# Minibinder edits against a CsoR family regulator

The target is a CsoR family transcriptional regulator from Bacillota.

Target sequence: MEKELNELPLVPEGESCDHVSGRKSHHSEVTKKNLVTRLNRIEGQIRGIKGLIEKDTYCDDVITQISATQSALNSVAKILLEGHLKSCVVERIQENDLEVVDELLVTVQRLMKK

Starting binder sequence: SSPAEEILRRLDHPDAGEVLYRLGVILADTYRRQRASGRDDPATRANLRRARRLIPAIRRAMERRARRHPGDPTLRRDARDFARRARRALQ

The predicted pose of the binder on its target:
Amino acid sequence: MEKELNELPLVPEGESCDHVSGRKSHHSEVTKKNLVTRLNRIEGQIRGIKGLIEKDTYCDDVITQISATQSALNSVAKILLEGHLKSCVVERIQENDLEVVDELLVTVQRLMKK
Amino acid sequence: SSPAEEILRRLDHPDAGEVLYRLGVILADTYRRQRASGRDDPATRANLRRARRLIPAIRRAMERRARRHPGDPTLRRDARDFARRARRALQ
């Protein structure tokens, strides 16, 4: 089974919700470094697409690289969302603040455009 | 009706499955703990009422998505598992 119902990981040190101080999300330094590294790679992918266009690369090949870049961005968004679920959403639900569920589902709707 | 319930009725994107499942498990577990705690303050009562509405809405959303995407057996397994958890939590 790919999902195990009781395997929610412990919240790493430094990952918490600070909903009192203006709705900031606090990820661990490890998670932030991973996300920034992925975004740096995406910057390189975008520069690569620019080069392909400048060289008049065949349209299908350029669109394939655009699709790969979109997938990489979706991965960043899913990592952010998973971290938010495991830290801020869990914390606020346990504090009797179910408004976070509304906020989360609006965000999911935007990410998935439905 | 709340924004959450409205979104849940319309959300059938296949990539939403992981979020729905994790959210549902968190809500069902929190609901069970809050009921077992015996706390009866107004905030706890309001959260219990809201969770009672949200848990079935999440179950229905998961079931609908499993029907719309039969090629992904994970969706069906997660929906069945959550339905069991929801029933236990809401007893």
């Amino acid at each position: 089974m790919e999902k195990e119902l009781n395997e929610l990981p412990l919240v790493p040190e430094g990952e918490s919700c600070d909903h009192v101080s203006g709705r900031k999300s606090h990820h661990s330094e490890v998670t932030k470094k991973n996300l920034v590294t992925r975004l740096n790679r995406i910057e390189g992918q975008i520069r690569g697409i620019k080069g392909l266009i400048e060289k008049d690369t065949y349209c299908d090949d350029v669109i394939t690289q655009i699709s790969a870049t979109q997938s990489a961005l979706n991965s960043v968004a899913k990592i952010l969302l998973e971290g938010h679920l495991k830290s801020c959403v869990v914390e606020r639900i346990q504090e009797n603040d179910l408004e976070v569920v509304d906020e989360l589902l609006v965000t999911v709707q935007r990410l998935m455009k439905k | 009706s709340s924004p959450a319930e409205e979104i849940l009725r319309r959300l059938d994107h296949p990539d939403a499955g992981e979020v729905l499942y994790r959210l549902g498990v968190i809500l069902a577990d929190t609901y069970r703990r809050q009921r077992a705690s015996g706390r009866d303050d107004p905030a706890t009562r309001a959260n219990l009422r809201r969770a009672r509405r949200l848990i079935p809405a999440i179950r229905r959303a998961m079931e609908r998505r499993a029907r719309r995407h039969p090629g992904d057996p994970t969706l069906r397994r997660d929906a069945r598992d959550f339905a069991r958890r929801a029933r236990r939590a809401l007893q």

All structures and binding outcomes here come from computational prediction, not measurement.

## Leu27Trp and Arg84Ala

Checked in silico, the binder edits Leu27Trp and Arg84Ala look like a downgrade from the parent sequence, here the starting design. Leu27, in helix 2, rests against target Ile93 and Val101, while Arg84, in helix 4, has no lasting contact. The mutant cannot be placed reliably. Tryptophan may crowd the hydrophobic patch, but neither edit is tested alone.

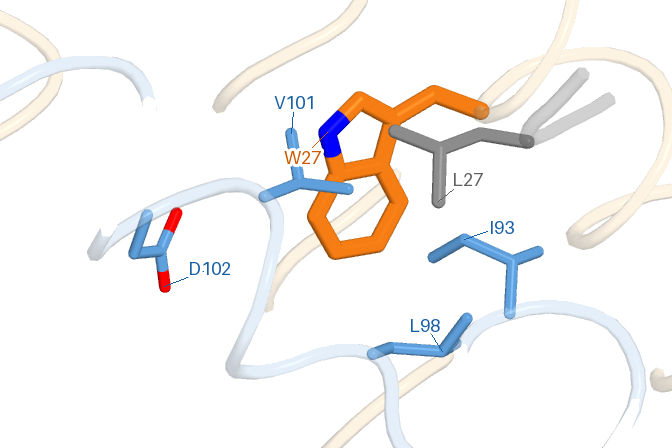
Leu27Trp beside target Ile93, Leu98, Val101 and Asp102, with the old side chain gray, the new one orange and target residues blue. Each close-up shows one of several predicted models, with close polar atoms joined by dashes; some don't hold up in repeat predictions, and the text doesn't count them.

## Glu18Gln

With Glu18Gln, the predicted interaction is reinforced. Glu18, in helix 2, has no persistent target contact, whereas Gln18 grazes target Glu82. A neutral amide plausibly suits that acidic neighbor better than another carboxylate does. This mutant becomes the parent sequence.

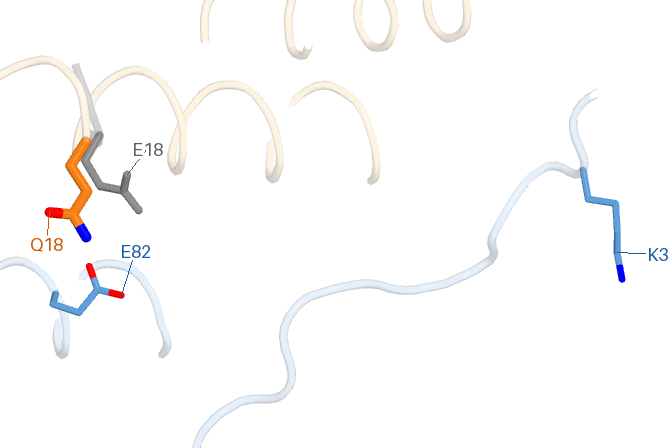
Glu18Gln with target Lys3 and Glu82.

## Ala4Phe and Asp29Asn

Ala4Phe with Asp29Asn presumably makes the binder far inferior to the parent sequence. Ala4, in helix 1, lies against target Asp102 and forms a backbone hydrogen bond with it; Asp29, in helix 2, touches target Leu8. The mutant's position is uncertain. A phenyl ring may not fit so close to Asp102, although the charge removed at 29 could also matter.

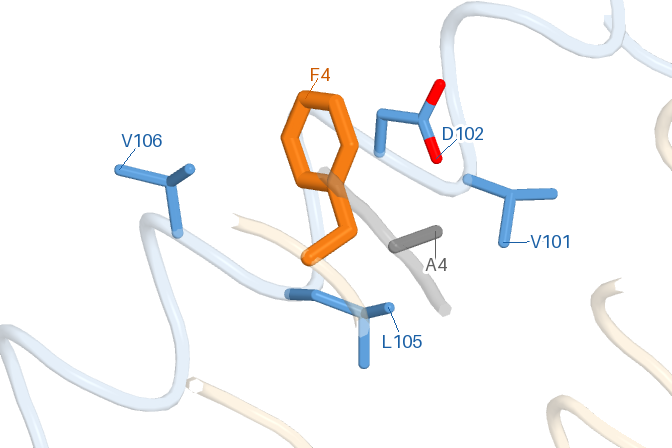
Ala4Phe with target Val101, Asp102, Leu105 and Val106.

## Ala51Gly

The sequence containing Ala51Gly is predicted to bind much more loosely. Ala51, in helix 3, only brushes target Leu98, yet the mutant has no dependable binding mode. So small a contact hardly explains the loss; glycine's flexibility may instead destabilize the helix.

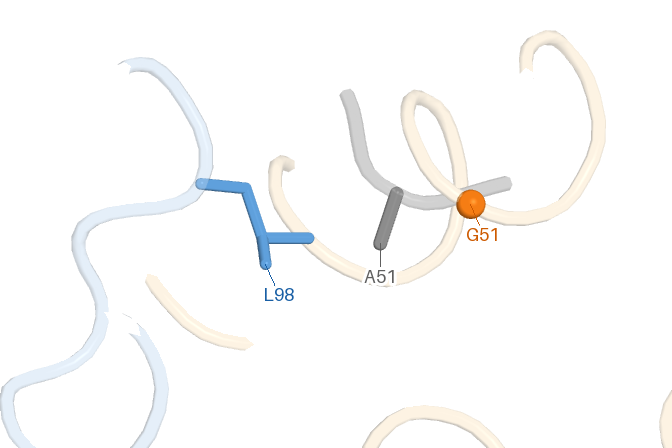
Ala51Gly with target Leu98.

## Pro3Asp and Asp15Tyr

With Pro3Asp and Asp15Tyr, binding is expected to decrease sharply. Pro3, in helix 1, sits against target Asp102, and Asp15, in helix 2, forms a salt bridge with target Lys78. The mutant's placement is unresolved. Either edit could be responsible, since one puts an acid beside an acid and the other removes a complementary charge.

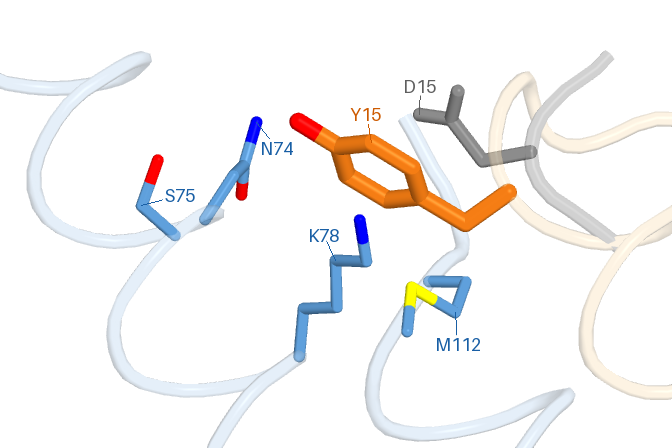
Asp15Tyr with target Asn74, Ser75, Lys78 and Met112.

## Arg32Glu

Built from the parent sequence, the Arg32Glu mutant is the weaker predicted binder. Arg32, in helix 2, skims target Leu5, whereas Glu32 makes no stable contact. Binder His13 also loses contact with target Lys114. Removing a positive charge near the target's acidic N-terminal segment may be unfavorable, but the contacts do not establish this.

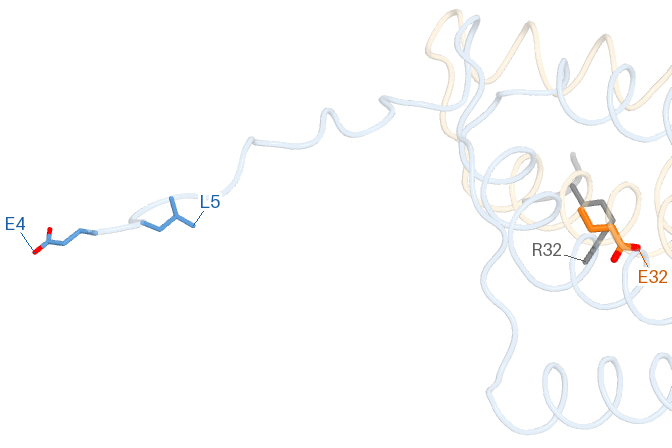
Arg32Glu with target Glu4 and Leu5.

## Pro3Leu and Leu27Asn

In silico, Pro3Leu with Leu27Asn looks like a major downgrade. In the parent sequence, Pro3 meets target Asp102 and Leu27 meets target Ile93 and Leu98. No trustworthy complex emerges for the mutant. Polar asparagine probably suits those aliphatic partners poorly, though replacing the rigid proline may contribute.

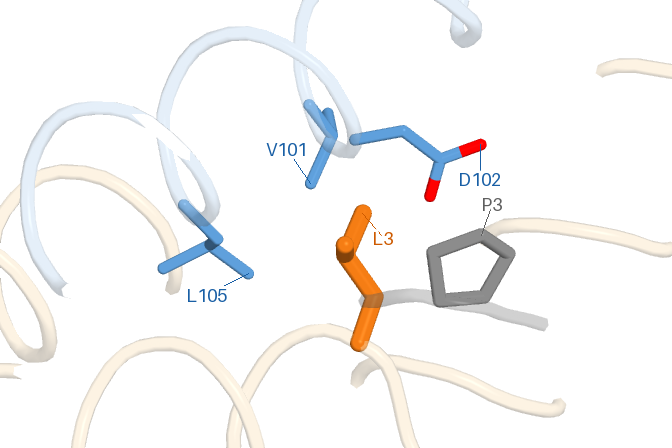
Pro3Leu, with the mutant overlaid on the earlier design's pose, near target Val101, Asp102 and Leu105.

## Arg32Met and Gln34Leu

Arg32Met and Gln34Leu together severely undermine the predicted interaction. Met32 lacks arginine's light contact with target Leu5. Leu34, also in helix 2, still touches target Asn96 but cannot form glutamine's hydrogen bond to it. Binder Ile26 gains contact with target Leu85, while binder Pro3 and Ala4 lose their hold on target Asp102. The missing hydrogen bonds are a plausible cause, but the edits' effects cannot be separated.

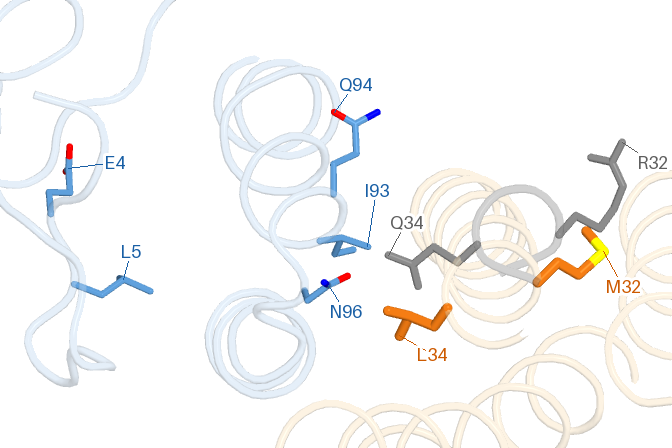
Gln34Leu and Arg32Met with target Glu4, Leu5, Ile93, Gln94 and Asn96.

## Ile7Tyr and Leu23Phe

Ile7Tyr with Leu23Phe is predicted to leave the binder far inferior to the parent sequence. Ile7, in helix 1, nestles against target Leu105, Val106 and Gln109, and Leu23, in helix 2, against target Val101, Leu104 and Leu105. The mutant cannot be positioned with confidence. Either aromatic ring could overfill this closely fitted surface.

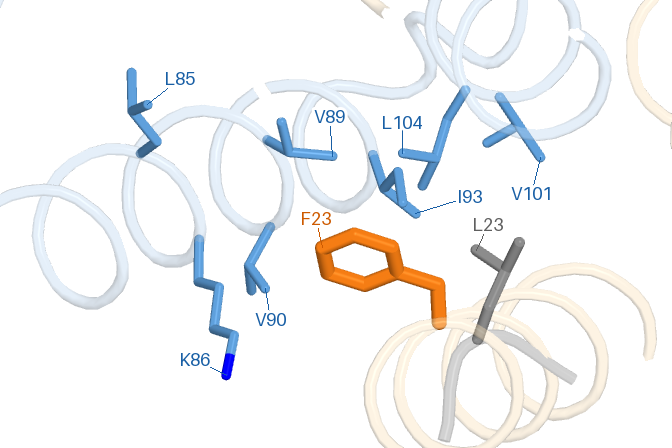
Leu23Phe with target Leu85, Val89, Val90, Ile93, Val101 and Leu104.

## Ala4Tyr and Ile7Leu

The sequence containing Ala4Tyr and Ile7Leu binds much more loosely in the prediction. Its placement is too uncertain to show whether residue 4 keeps target Asp102, or residue 7 keeps target Leu105, Val106 and Gln109. Both mutants with a ring at position 4 fare badly, suggesting limited room, but even leucine's different branching might disturb the fit at 7.

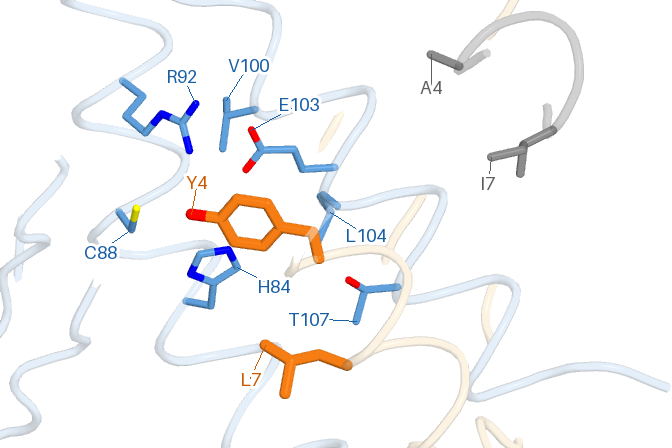
Ala4Tyr and Ile7Leu, with the mutant overlaid on the earlier design's pose, shown with target His84, Cys88, Arg92, Glu103 and Leu104.

## Leu23Tyr

With Leu23Tyr alone, binding is expected to fall steeply. Leucine's fit against target Val101, Leu104 and Leu105 gives way to an ill-defined complex. This edit isolates position 23 and agrees with the phenylalanine mutant: the site appears to need an aliphatic side chain less bulky than a ring.

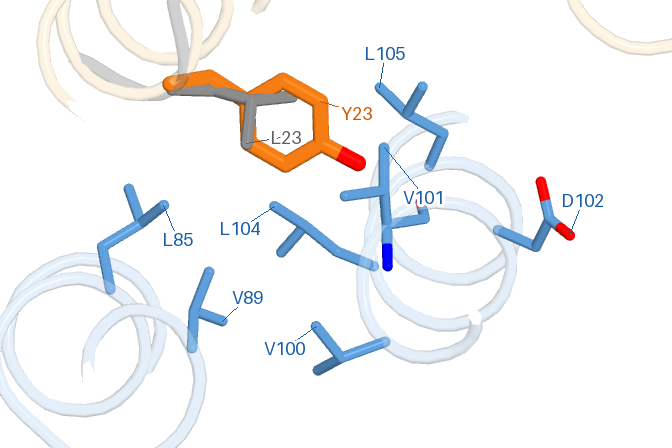
Leu23Tyr with target Leu85, Val89, Val101, Leu104 and Leu105.

## Leu27Phe and Asn47Gly

The mutant with Leu27Phe and Asn47Gly is a much weaker predicted binder than the parent sequence. Leu27 contacts target Ile93 and Leu98, while Asn47, in helix 3, hydrogen-bonds to target Asn96 and touches Leu98. No reliable arrangement is found for the mutant. Crowding at 27, a lost hydrogen bond or a loosened helix could each contribute.

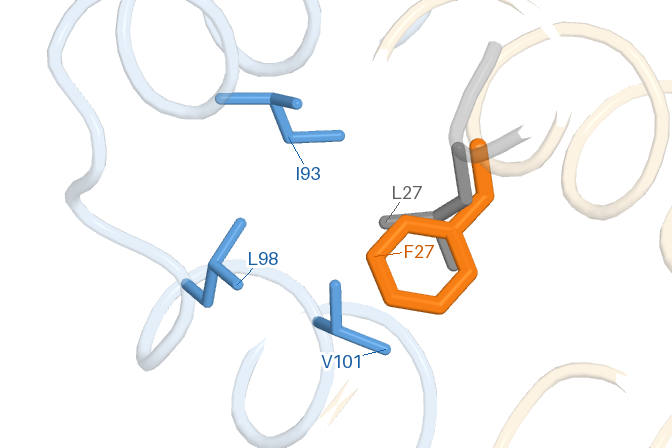
Leu27Phe with target Ile93, Leu98 and Val101.

## Arg22Leu and Ala51Ser

Checked computationally, Arg22Leu with Ala51Ser looks like an upgrade. Arg22, in helix 2, forms a salt bridge with target Glu82 and touches Leu85, but lies close to the like charge of target Lys86. Leu22 contacts target Leu5, Glu82 and Leu85, so hydrophobic contact and relief of repulsion may outweigh the lost bridge. Ser51, like alanine, grazes target Leu98. Binder Ile26 and Ala43 gain contacts with target Leu85 and Asn96, respectively. Neither edit is isolated, and both enter the parent sequence.

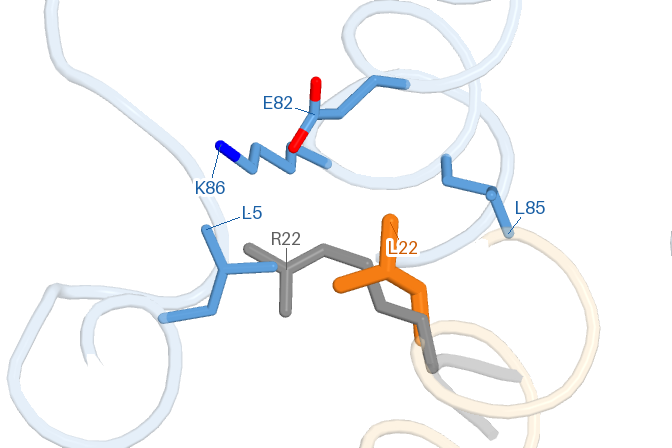
Arg22Leu with target Leu5, Glu82, Leu85 and Lys86.

## Arg10Tyr

Arg10Tyr leaves the predicted strength of the interaction essentially undisturbed. Neither side chain at this helix 1 position engages the target consistently, and a lost contact between binder His13 and target Lys114 has no evident cost. The parent sequence keeps Arg10.

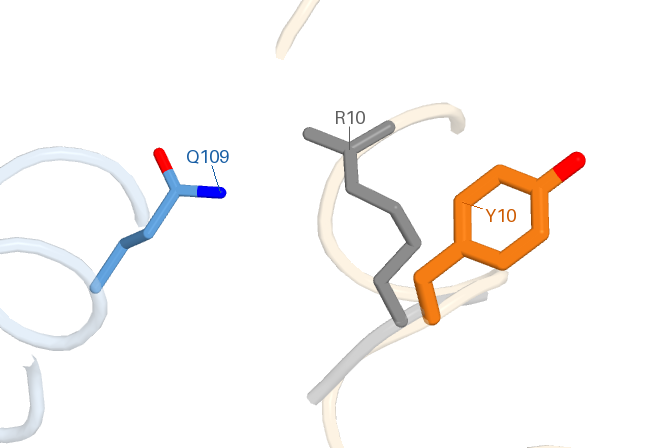
Arg10Tyr with target Gln109.

## Gln18Glu and Thr30Asn

Gln18Glu with Thr30Asn presumably makes the binder superior to the parent sequence. In helix 2, Asn30 keeps threonine's contact with target Ile93 and also reaches target Gln94. Restoring Glu18 forfeits the hydrogen bond that Gln18 makes to target Glu82 in the parent sequence. Contacts of binder His13 with target Lys114 and binder Leu54 with target Val101 also lapse. Because glutamine was favored at 18 earlier, Asn30 is the likelier source of the gain, though it is not tested alone. Both edits are carried forward.

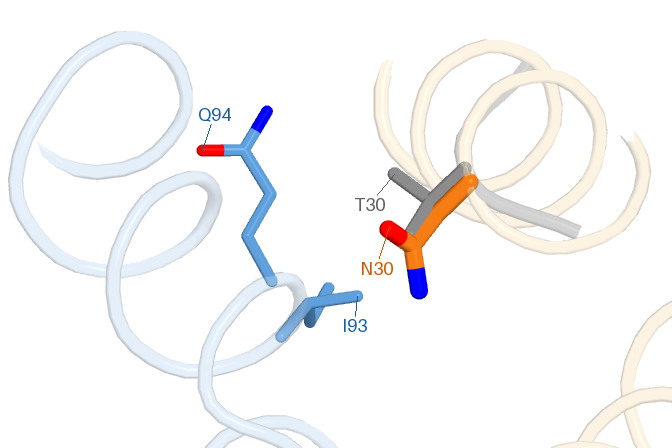
Thr30Asn with target Ile93 and Gln94.

## Arg65Ile and Phe82Tyr

The sequence containing Arg65Ile and Phe82Tyr is predicted to bind more tightly, and both edits are kept. Binder positions 65, in helix 3, and 82, in helix 4, make no sustained target contact before or after, and binder Leu22 loses a contact with target Lys86. The contacts do not explain the gain, which may act through the binder's own fold.

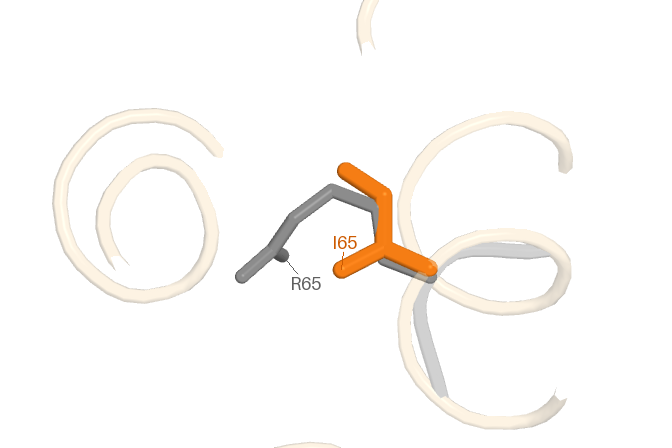
Arg65Ile, with the old binder overlaid on the new pose and no target residue near enough to draw.

## Final design

The last mutant is the best overall, with a confidently modelled interface and far better predicted binding than the starting design. It carries Arg22Leu, Thr30Asn, Ala51Ser, Arg65Ile and Phe82Tyr; position 18 is glutamate again.

Final binder sequence: SSPAEEILRRLDHPDAGEVLYLLGVILADNYRRQRASGRDDPATRANLRRSRRLIPAIRRAMERIARRHPGDPTLRRDARDYARRARRALQ

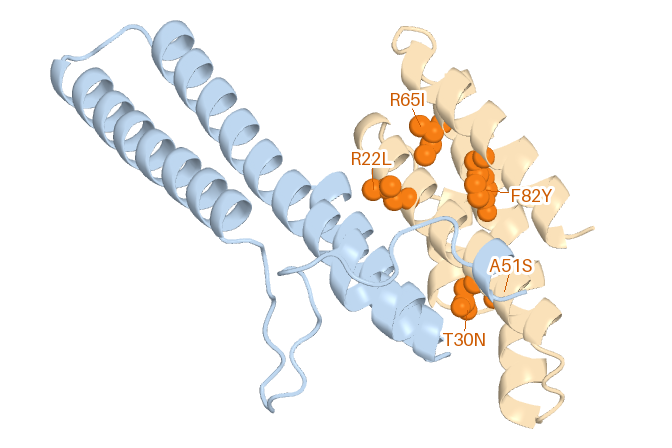
The final complex, with the target pale blue, the binder pale orange and side chains that differ from the start as orange spheres.

## What the target wants from a binder

The predictions favor aliphatic side chains against the target's hydrophobic helical surface. Binder Ile7 and Leu8 cover target Leu105, while Val19, Leu22, Leu23, Ile26 and Leu27 span target Leu81, Leu85, Val90, Ile93, Val101 and Leu104. Binder His13 and Ala16 meet target Met112.

Around this core, the favored design has compact Pro3 and Ala4 against target Asp102, and complementary charges: binder Asp15, Arg50 and Arg85 pair with target Lys78, Asp102 and Glu7, respectively. Amide side chains supply hydrogen bonds, from binder Asn30 to the backbone of target Ile93 and from binder Gln34 and Asn47 to target Asn96. Glutamine at binder position 18 is favored when tested alone, although the final design has glutamate near target Glu82.

Single edits argue against tyrosine at binder position 23, glutamate at 32 and glycine at 51, where alanine or serine is accommodated. Paired edits suggest, less firmly, avoiding aromatic rings at 4, 7 and 27, a polar residue at 27, and loss of the polar contacts at 15, 34 and 47.